The target is a DNA primase from Alphaproteobacteria, or one domain of it: MTQSCASTLTRSLLGPDIFGAVNAAALPRLETLCRTWAPGGVTRGAEYLALNPTRNDRSIGSFCVNLRTGRWADFATGDAGGDPIALYAYLHGLKQIDAARRLALELGVAT

The starting binder is an antibody Fv: VH: QVQLVQSGAEVKKPGSSVKVSCKASGGTSRHYKISWVRQAPGQGLEYLGWIFNLDDLTKYNEKFKGRVTITADKSTSTAYMELSSLRSEDTAVYYCAREEYDFDDLDWKNDYWGQGTMVTVSS VL: DVVMTQSPLSLPVTLGQPASISCRSSQSLVNFNGISRLYWFQQRPGQSPRRLIYKASDRDSGVPDRFSGSGSGTDFTLKISRVEAEDVGVYYCMQNRRNPYTFGQGTKLEIK

Structure prediction before any mutation:
Amino acid sequence: MTQSCASTLTRSLLGPDIFGAVNAAALPRLETLCRTWAPGGVTRGAEYLALNPTRNDRSIGSFCVNLRTGRWADFATGDAGGDPIALYAYLHGLKQIDAARRLALELGVAT
Amino acid sequence: QVQLVQSGAEVKKPGSSVKVSCKASGGTSRHYKISWVRQAPGQGLEYLGWIFNLDDLTKYNEKFKGRVTITADKSTSTAYMELSSLRSEDTAVYYCAREEYDFDDLDWKNDYWGQGTMVTVSS
Amino acid sequence: DVVMTQSPLSLPVTLGQPASISCRSSQSLVNFNGISRLYWFQQRPGQSPRRLIYKASDRDSGVPDRFSGSGSGTDFTLKISRVEAEDVGVYYCMQNRRNPYTFGQGTKLEIK
Repeated sequence: MTQSCASTLTRSLLGPDIFGAVNAAALPRLETLCRTWAPGGVTRGAEYLALNPTRNDRSIGSFCVNLRTGRWADFATGDAGGDPIALYAYLHGLKQIDAARRLALELGVAT
Repeated sequence: QVQLVQSGAEVKKPGSSVKVSCKASGGTSRHYKISWVRQAPGQGLEYLGWIFNLDDLTKYNEKFKGRVTITADKSTSTAYMELSSLRSEDTAVYYCAREEYDFDDLDWKNDYWGQGTMVTVSS
Repeated sequence: DVVMTQSPLSLPVTLGQPASISCRSSQSLVNFNGISRLYWFQQRPGQSPRRLIYKASDRDSGVPDRFSGSGSGTDFTLKISRVEAEDVGVYYCMQNRRNPYTFGQGTKLEIK
């Protein structure tokens, strides 16, 4: 039995803004996500401060995630990003599109 | 609108230590670092190290092999740089600089510099 | 350490004419997000340094638009479209991609 049907055109633009949708879904849960990804941190106001799991980090303070905006920085290394997808990509060593897809699955966001 | 004022010029003998202060006035950022940079007479700029305010994380230029100690006293808004085992080649103007992090820009923004402190090492 | 190499080291220029300063790093300065971690500083005679450019191309607040930075990775350029008398001084590139942070040798800009 052979399948000869090739998709001639994928006109349905696959989720017109996967980045926007995933980032919007992540923000209200961002503290919980950060405690999973970088455990043992402390929340101070709108900021989550933690050891950076991508390096041999020994003190809390230099790796910072703003829980309202999703912006984050590691002040020791100069690494930074503007949203939860960038954070996920950074923490897991992924390209941003792959991070968006994986985070979409984790959050139950249709893509 | 941050001003950095450094301690005055010092004349030191070889083998001694110097401690330069850098006092900030103004500044409301929660995320800032204080850097120390020196400039020997007629020479370029040389980075010594920095301290980050939240966790006092320091990074040093290994050229100085533990002769440099950078500290901060948050109660007085003052950072310090101590250089030990002074040599004549440590004669330089020592600058502090403050940079404040901008999460919208994802970089250090609006750097501020002290006036410099001349340290002369001579026998 | 990352070595920063500037050229020229001395740059005499006629008032109102453009000036261009090159900076090359021994390693790529690109971070995780594709941003080059390269600053340009100006030091006027007898003054402390002042940052002009960050992220290779972004002007600091209060820096005139005749100053522009360009480049990525290892090769960077500072341009002054029309040199003014107040531009006299020494210009340094600096990298903050890797510790220790390192400066170029400096380029002395003079009015001829």

The site lies mostly on the target's strands and loops. The heavy chain (HC) covers a largely nonpolar patch of Cys64, Trp72, Ala73, Phe75 and Ala76, with charged Glu47 and Arg71 alongside. The light chain (LC) reaches Trp72, Ala80 and the helix bearing Tyr90.

Numbering is sequential along each chain. Binder residues are marked HC or LC, and unmarked residues belong to the target. All structures and outcomes here are computed predictions, so experiments might show something different.

## Trial 1: HC F103M

Problem: How does HC F103M, in CDR-H3, fare against the target compared with the starting design?

Solution: It is predicted to fare better. Phenylalanine touches Cys64, Arg71, Trp72, Ala73 and Phe75, whereas methionine keeps only Trp72 and Phe75. A flexible side chain may fit these rings more comfortably, despite touching less. This variant becomes the baseline, the best design so far, on which further replacements are made.

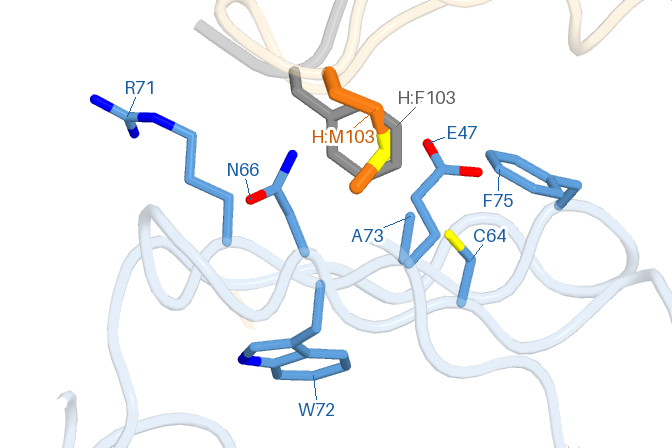
HC F103M near Cys64, Trp72 and Phe75, with the old side chain gray, the new one orange and target residues blue. These views use one predicted model apiece and draw its polar contacts as dashes; a bond that most other predictions lack is treated as absent in the text.

## Trial 2: HC Y101G

Problem: Does HC Y101G, also in CDR-H3, represent an improvement in binding?

Solution: No, a large predicted regression. Tyrosine rests against Ala73 and Phe75, and with glycine the complex cannot be modelled reliably. Removing the ring probably both uncovers this patch and loosens the loop. The baseline stands.

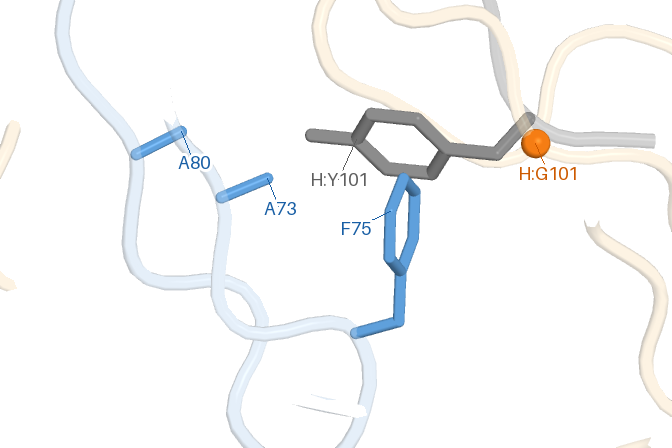
HC Y101G beside Ala73, Phe75 and Ala80.

## Trial 3: HC H31F

Problem: Should we expect HC H31F, in CDR-H1, to leave binding intact or change it?

Solution: Expect it to leave binding about intact. Histidine hydrogen-bonds to Glu47 and touches Phe75. Phenylalanine cannot form that bond but lies against Glu47, Cys64 and Phe75, so added surface may offset the loss. The baseline keeps histidine.

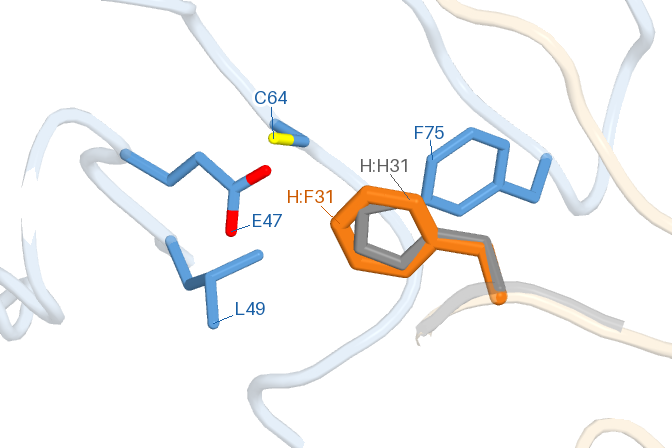
HC H31F with Glu47, Cys64 and Phe75.

## Trial 4: LC F32H

Problem: How does LC F32H, in CDR-L1, compare with the baseline?

Solution: It fares worse in the prediction. Phenylalanine spans Trp72, Ala89 and Tyr90, while histidine reaches only Tyr90. A smaller, more polar ring seems less suited to this hydrophobic surface, and it is not kept.

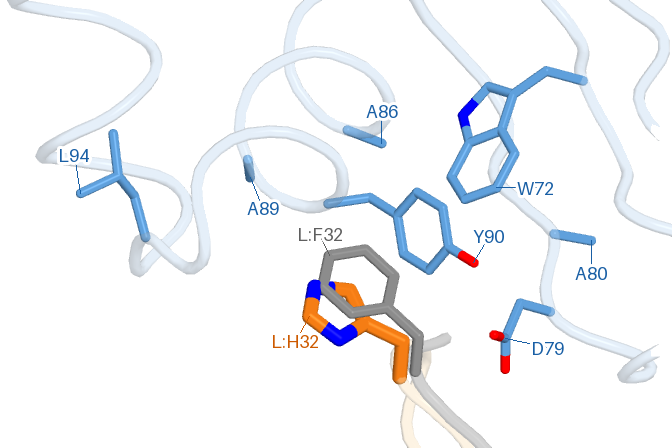
LC F32H near Trp72, Ala89 and Tyr90.

## Trial 5: HC Y101W/M103F

Problem: Does the CDR-H3 pair HC Y101W/M103F improve binding?

Solution: No; predicted binding is neither better nor worse. HC Trp101 retains Ala73 and Phe75 and adds Ala80. The restored HC Phe103 regains its broader footprint and forms a backbone hydrogen bond to Arg71. Given trial 1, tryptophan might be compensating for the loss of methionine, but it is not tested alone. Neither replacement is kept.

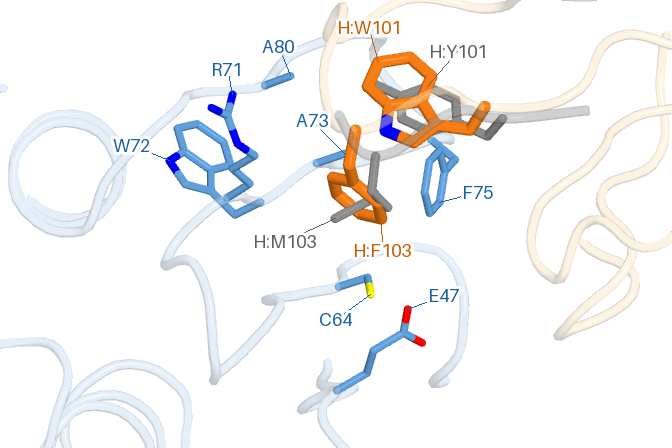
HC Y101W/M103F with Arg71, Ala73, Phe75 and Ala80.

## Trial 6: LC N33D

Problem: Should we expect LC N33D, in CDR-L1, to change binding?

Solution: Yes, for the better, as modelled. Asparagine simply touches Ala80, whereas aspartate makes a backbone-to-backbone hydrogen bond with it and meets Gly81. Elsewhere, HC Lys59 reaches Ala76, HC Met103 reaches Ala73, and HC Asp104 gains a backbone bond to Arg71. No salt bridge appears at the aspartate, so the benefit may come from how the loops settle. LC N33D joins the baseline.

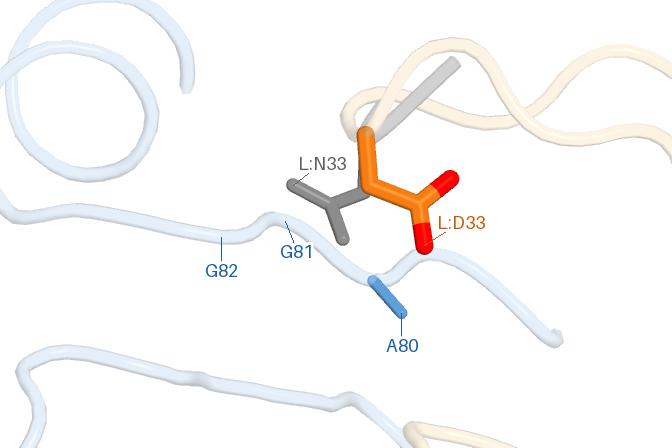
LC N33D beside Ala80, Gly81 and Gly82, with the old binder laid onto the new pose.

## Trial 7: LC F32S/N99V

Problem: How does LC F32S/N99V, spanning CDR-L1 and CDR-L3, fare?

Solution: It is predicted to fare far worse. LC Ser32 hydrogen-bonds to the Ala80 backbone but lacks the ring's contacts with Trp72, Asp79 and Tyr90. LC Val99 only grazes Ala76, whose backbone the asparagine hydrogen-bonds to. Either loss could matter, and both replacements are dropped.

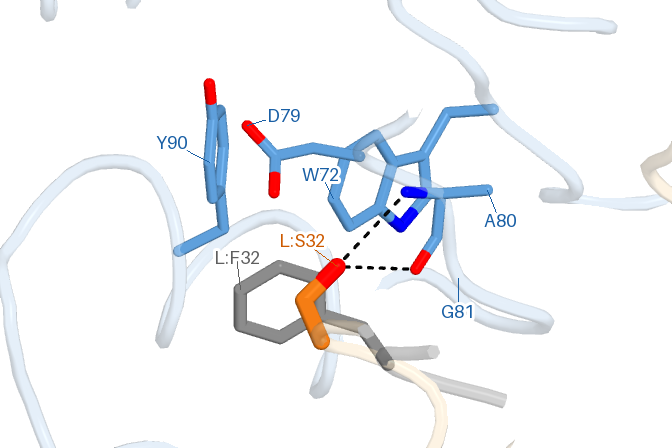
LC F32S near Trp72, Asp79, Ala80 and Tyr90.

## Trial 8: HC D55N

Problem: Is HC D55N, in CDR-H2, an improvement?

Solution: No, a computed regression. Asparagine keeps aspartate's contact with Gly61 and even adds a hydrogen bond to Ser62, so local contacts do not explain the result. Farther away, HC Lys59 leaves Ala76, and LC Asn31 loses its Asp79 contact and its bond to Ala80. Removing the charge may shift the binder, and aspartate stays.

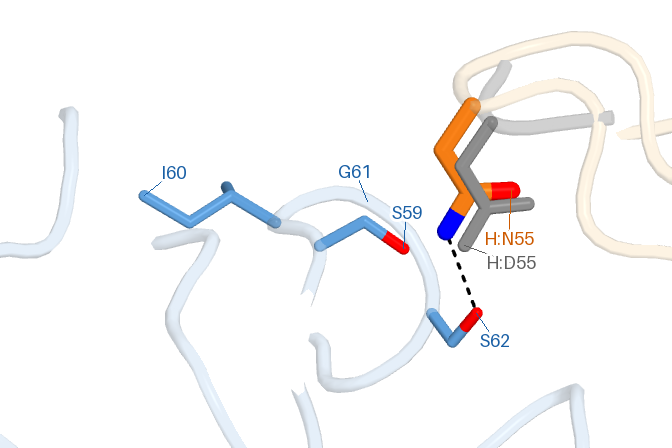
HC D55N along the target loop from Ser59 to Ser62.

## Trial 9: LC V30T

Problem: Does LC V30T, in CDR-L1, leave binding intact or change it?

Solution: It changes predicted binding for the worse. Neither side chain touches the target consistently. However, neighbouring LC Asn31 loses its hold on Ala80 and HC Lys59 leaves Ala76, although new contacts form with Thr77 and Ala89. Valine may support the loop's shape better than polar threonine, and it is retained.

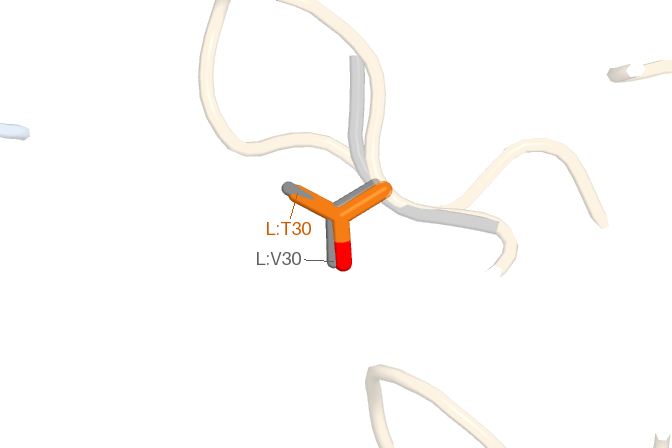
LC V30T, with the old binder laid onto the new pose and no target residue close enough to draw.

## Trial 10: HC H31F/M103F

Problem: How does HC H31F/M103F fare relative to the baseline?

Solution: It fares far worse in the model. HC Phe31 gives up the Glu47 hydrogen bond, and HC Phe103 adds contact with Arg71 while HC Asp104 loses its backbone bond there. Both rings touch Cys64 and Phe75, so they may crowd each other. HC H31F alone is neutral on an earlier baseline, but that does not establish which replacement is responsible here. Neither is kept.

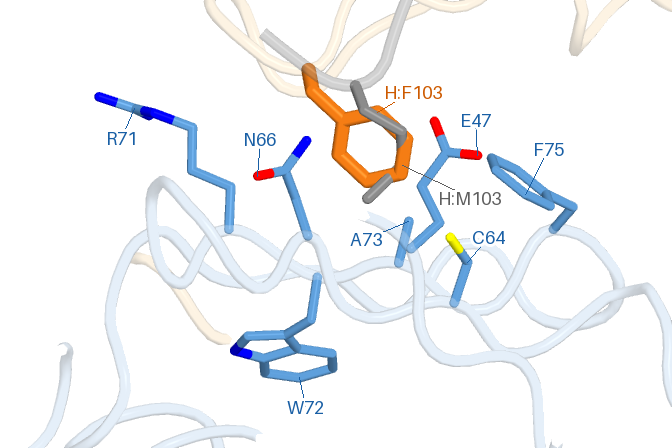
HC M103F with Cys64, Arg71, Trp72 and Phe75.

## Trial 11: HC R30Y/H31Y

Problem: Does HC R30Y/H31Y, in CDR-H1, represent an improvement?

Solution: Yes, a predicted improvement. The salt bridge from HC Arg30 to Glu47 disappears, and HC Tyr30 leans against Arg44 instead. HC Tyr31 preserves histidine's hydrogen bond to Glu47 and its contact with Phe75, while HC Met103 also reaches Glu47. Unlike phenylalanine, tyrosine offers both a ring and a hydrogen-bond donor, which plausibly suits this mixed surface. The credit cannot be divided, and both replacements enter the baseline.

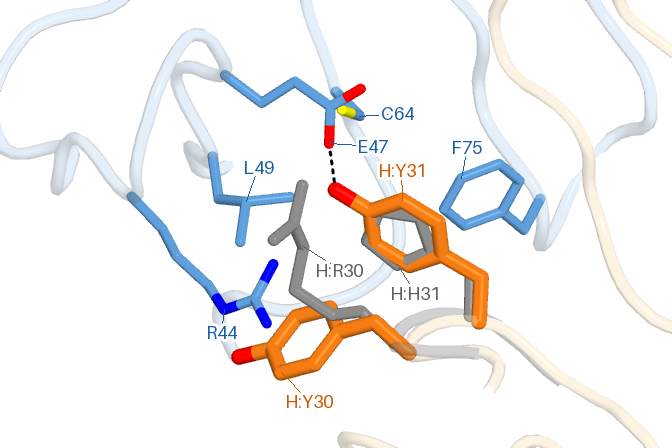
HC R30Y/H31Y near Arg44, Glu47 and Phe75.

## Trial 12: HC L106D

Problem: Should we expect HC L106D, in CDR-H3, to leave binding intact?

Solution: No, expect a large change for the worse. Leucine lies against Arg71, Ala80 and Gly81, but aspartate keeps only Arg71, without a salt bridge. HC Met103 also moves from Ala73 and Phe75 toward Val65 and Asn66. A short, charged side chain probably covers the alanine and glycine poorly, and leucine stays.

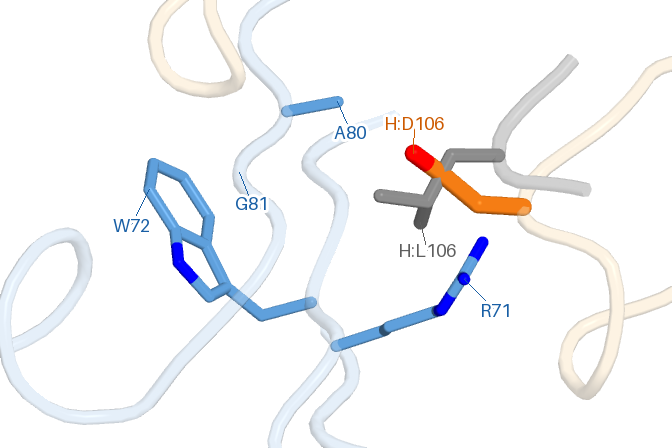
HC L106D beside Arg71, Ala80 and Gly81, with the old binder laid onto the new pose.

## Trial 13: HC W50L

Problem: How does HC W50L, in CDR-H2, fare against the target?

Solution: It is computed to fare far worse. Tryptophan touches only Ala76, yet leucine leaves the binder without a dependable placement. That contact alone hardly explains the effect, so the large ring may also brace nearby binder loops. The baseline is unchanged.

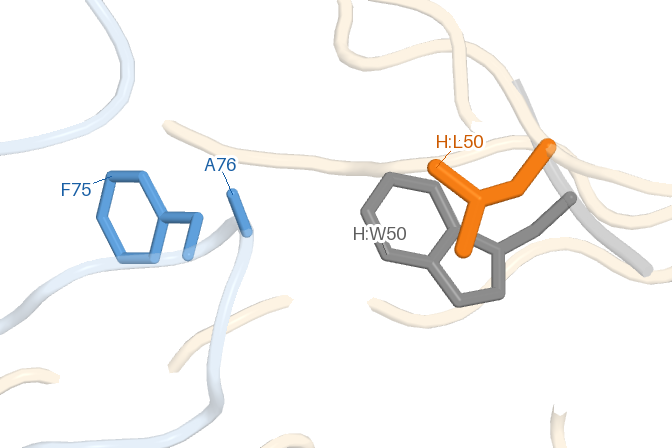
HC W50L next to Phe75 and Ala76.

## Trial 14: LC N31D

Problem: Does LC N31D, in CDR-L1, improve binding?

Solution: No, the prediction is a large regression. Asparagine hydrogen-bonds to the backbone of Gly78 and Ala80 and touches Asp79, whereas aspartate makes no lasting contact. Its side chain cannot donate hydrogen bonds and may be repelled by Asp79. The same exchange that helps at LC position 33 is therefore discarded here.

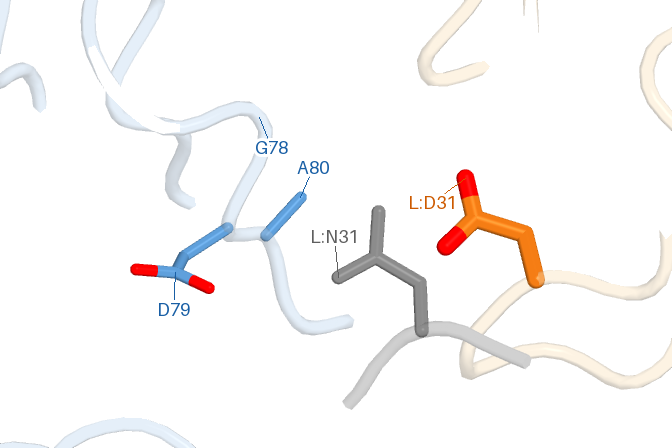
LC N31D with Gly78, Asp79 and Ala80.

## Trial 15: LC F32L

Problem: Should we expect LC F32L to preserve binding or alter it?

Solution: It alters modelled binding for the worse. Leucine still touches Asp79 and Tyr90 but loses Trp72 and the backbone hydrogen bonds with Ala80 and Gln96. LC Asn31 also loses contacts. Together with the histidine result, this suggests that the position needs a side chain both aromatic and nonpolar. Phenylalanine remains.

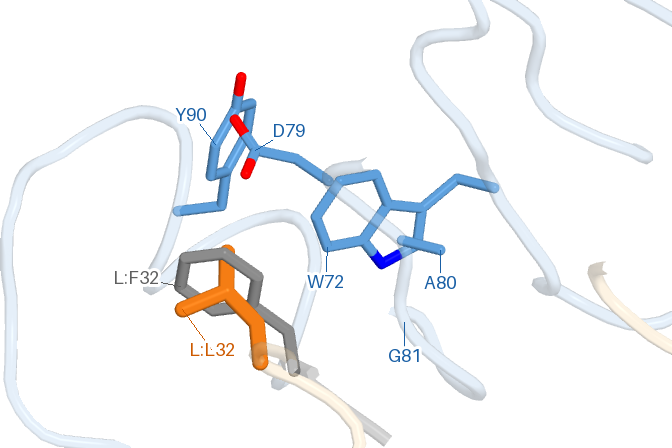
LC F32L near Trp72, Asp79, Ala80 and Tyr90.

## Trial 16: HC W108F/LC N31K

Problem: How does HC W108F/LC N31K, in CDR-H3 and CDR-L1, compare with the baseline?

Solution: It is predicted to fare far worse. In the baseline, HC Trp108 meets Phe75 and LC Asn31 bonds to the Gly78 and Ala80 backbone. The variant yields no trustworthy arrangement of the complex, so the smaller ring, the long charged lysine or both could be responsible. Neither is carried forward.

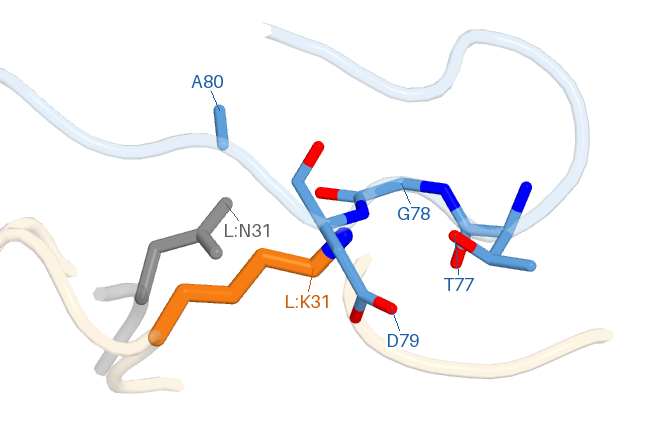
LC N31K beside Thr77 to Ala80, with the variant laid onto the earlier design's pose.

## Trial 17: HC D104E

Problem: Is HC D104E, in CDR-H3, an improvement?

Solution: No; computed binding is about the same. The longer glutamate keeps the backbone hydrogen bond to Arg71 and adds a salt bridge with Arg68. The cost of ordering these side chains and shedding their water may cancel the attraction. The baseline keeps aspartate.

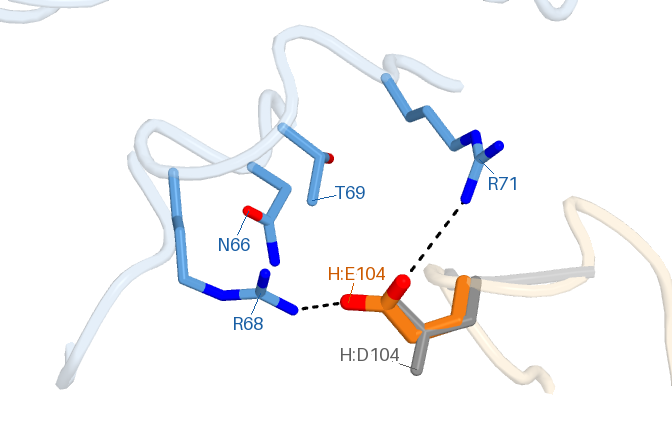
HC D104E near Arg68 and Arg71.

## The resulting design

The best design overall comes from trial 11 and carries HC R30Y/H31Y/F103M with LC N33D. It is predicted to bind far better than the start, with a confidently modelled interface.

Its sequence is: VH: QVQLVQSGAEVKKPGSSVKVSCKASGGTSYYYKISWVRQAPGQGLEYLGWIFNLDDLTKYNEKFKGRVTITADKSTSTAYMELSSLRSEDTAVYYCAREEYDMDDLDWKNDYWGQGTMVTVSS VL: DVVMTQSPLSLPVTLGQPASISCRSSQSLVNFDGISRLYWFQQRPGQSPRRLIYKASDRDSGVPDRFSGSGSGTDFTLKISRVEAEDVGVYYCMQNRRNPYTFGQGTKLEIK

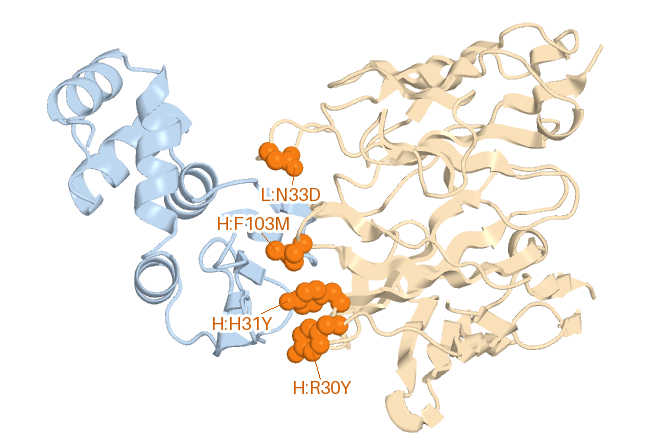
The final complex, with the target pale blue, the binder pale orange and side chains that differ from the start as orange spheres.

## What this target wants

The predictions favor hydrophobic cover over Trp72, Ala73, Phe75 and Ala76, supplied by large rings at HC positions 50 and 101 and flexible HC Met103. HC Trp108 joins this cover, though it is never tested alone. Nearby, they favor nonpolar HC Leu106 over Ala80 and Gly81, and HC Tyr30 and HC Tyr31 together facing Arg44 and Glu47.

On the light chain, they favor a neutral hydrogen-bond donor, LC Asn31, along the backbone from Gly78 to Ala80, followed by LC Phe32 against Trp72 and Tyr90, and LC Asp33 beside Ala80 and Gly81.

They disfavor removing the rings at HC positions 50 and 101 or LC position 32, making the last of these polar, and placing aspartate at HC position 106 or LC position 31. They also disfavor paired phenylalanines at HC positions 31 and 103, and even the conservative HC D55N and LC V30T, whose new hydrogen bonds come with losses elsewhere in the interface.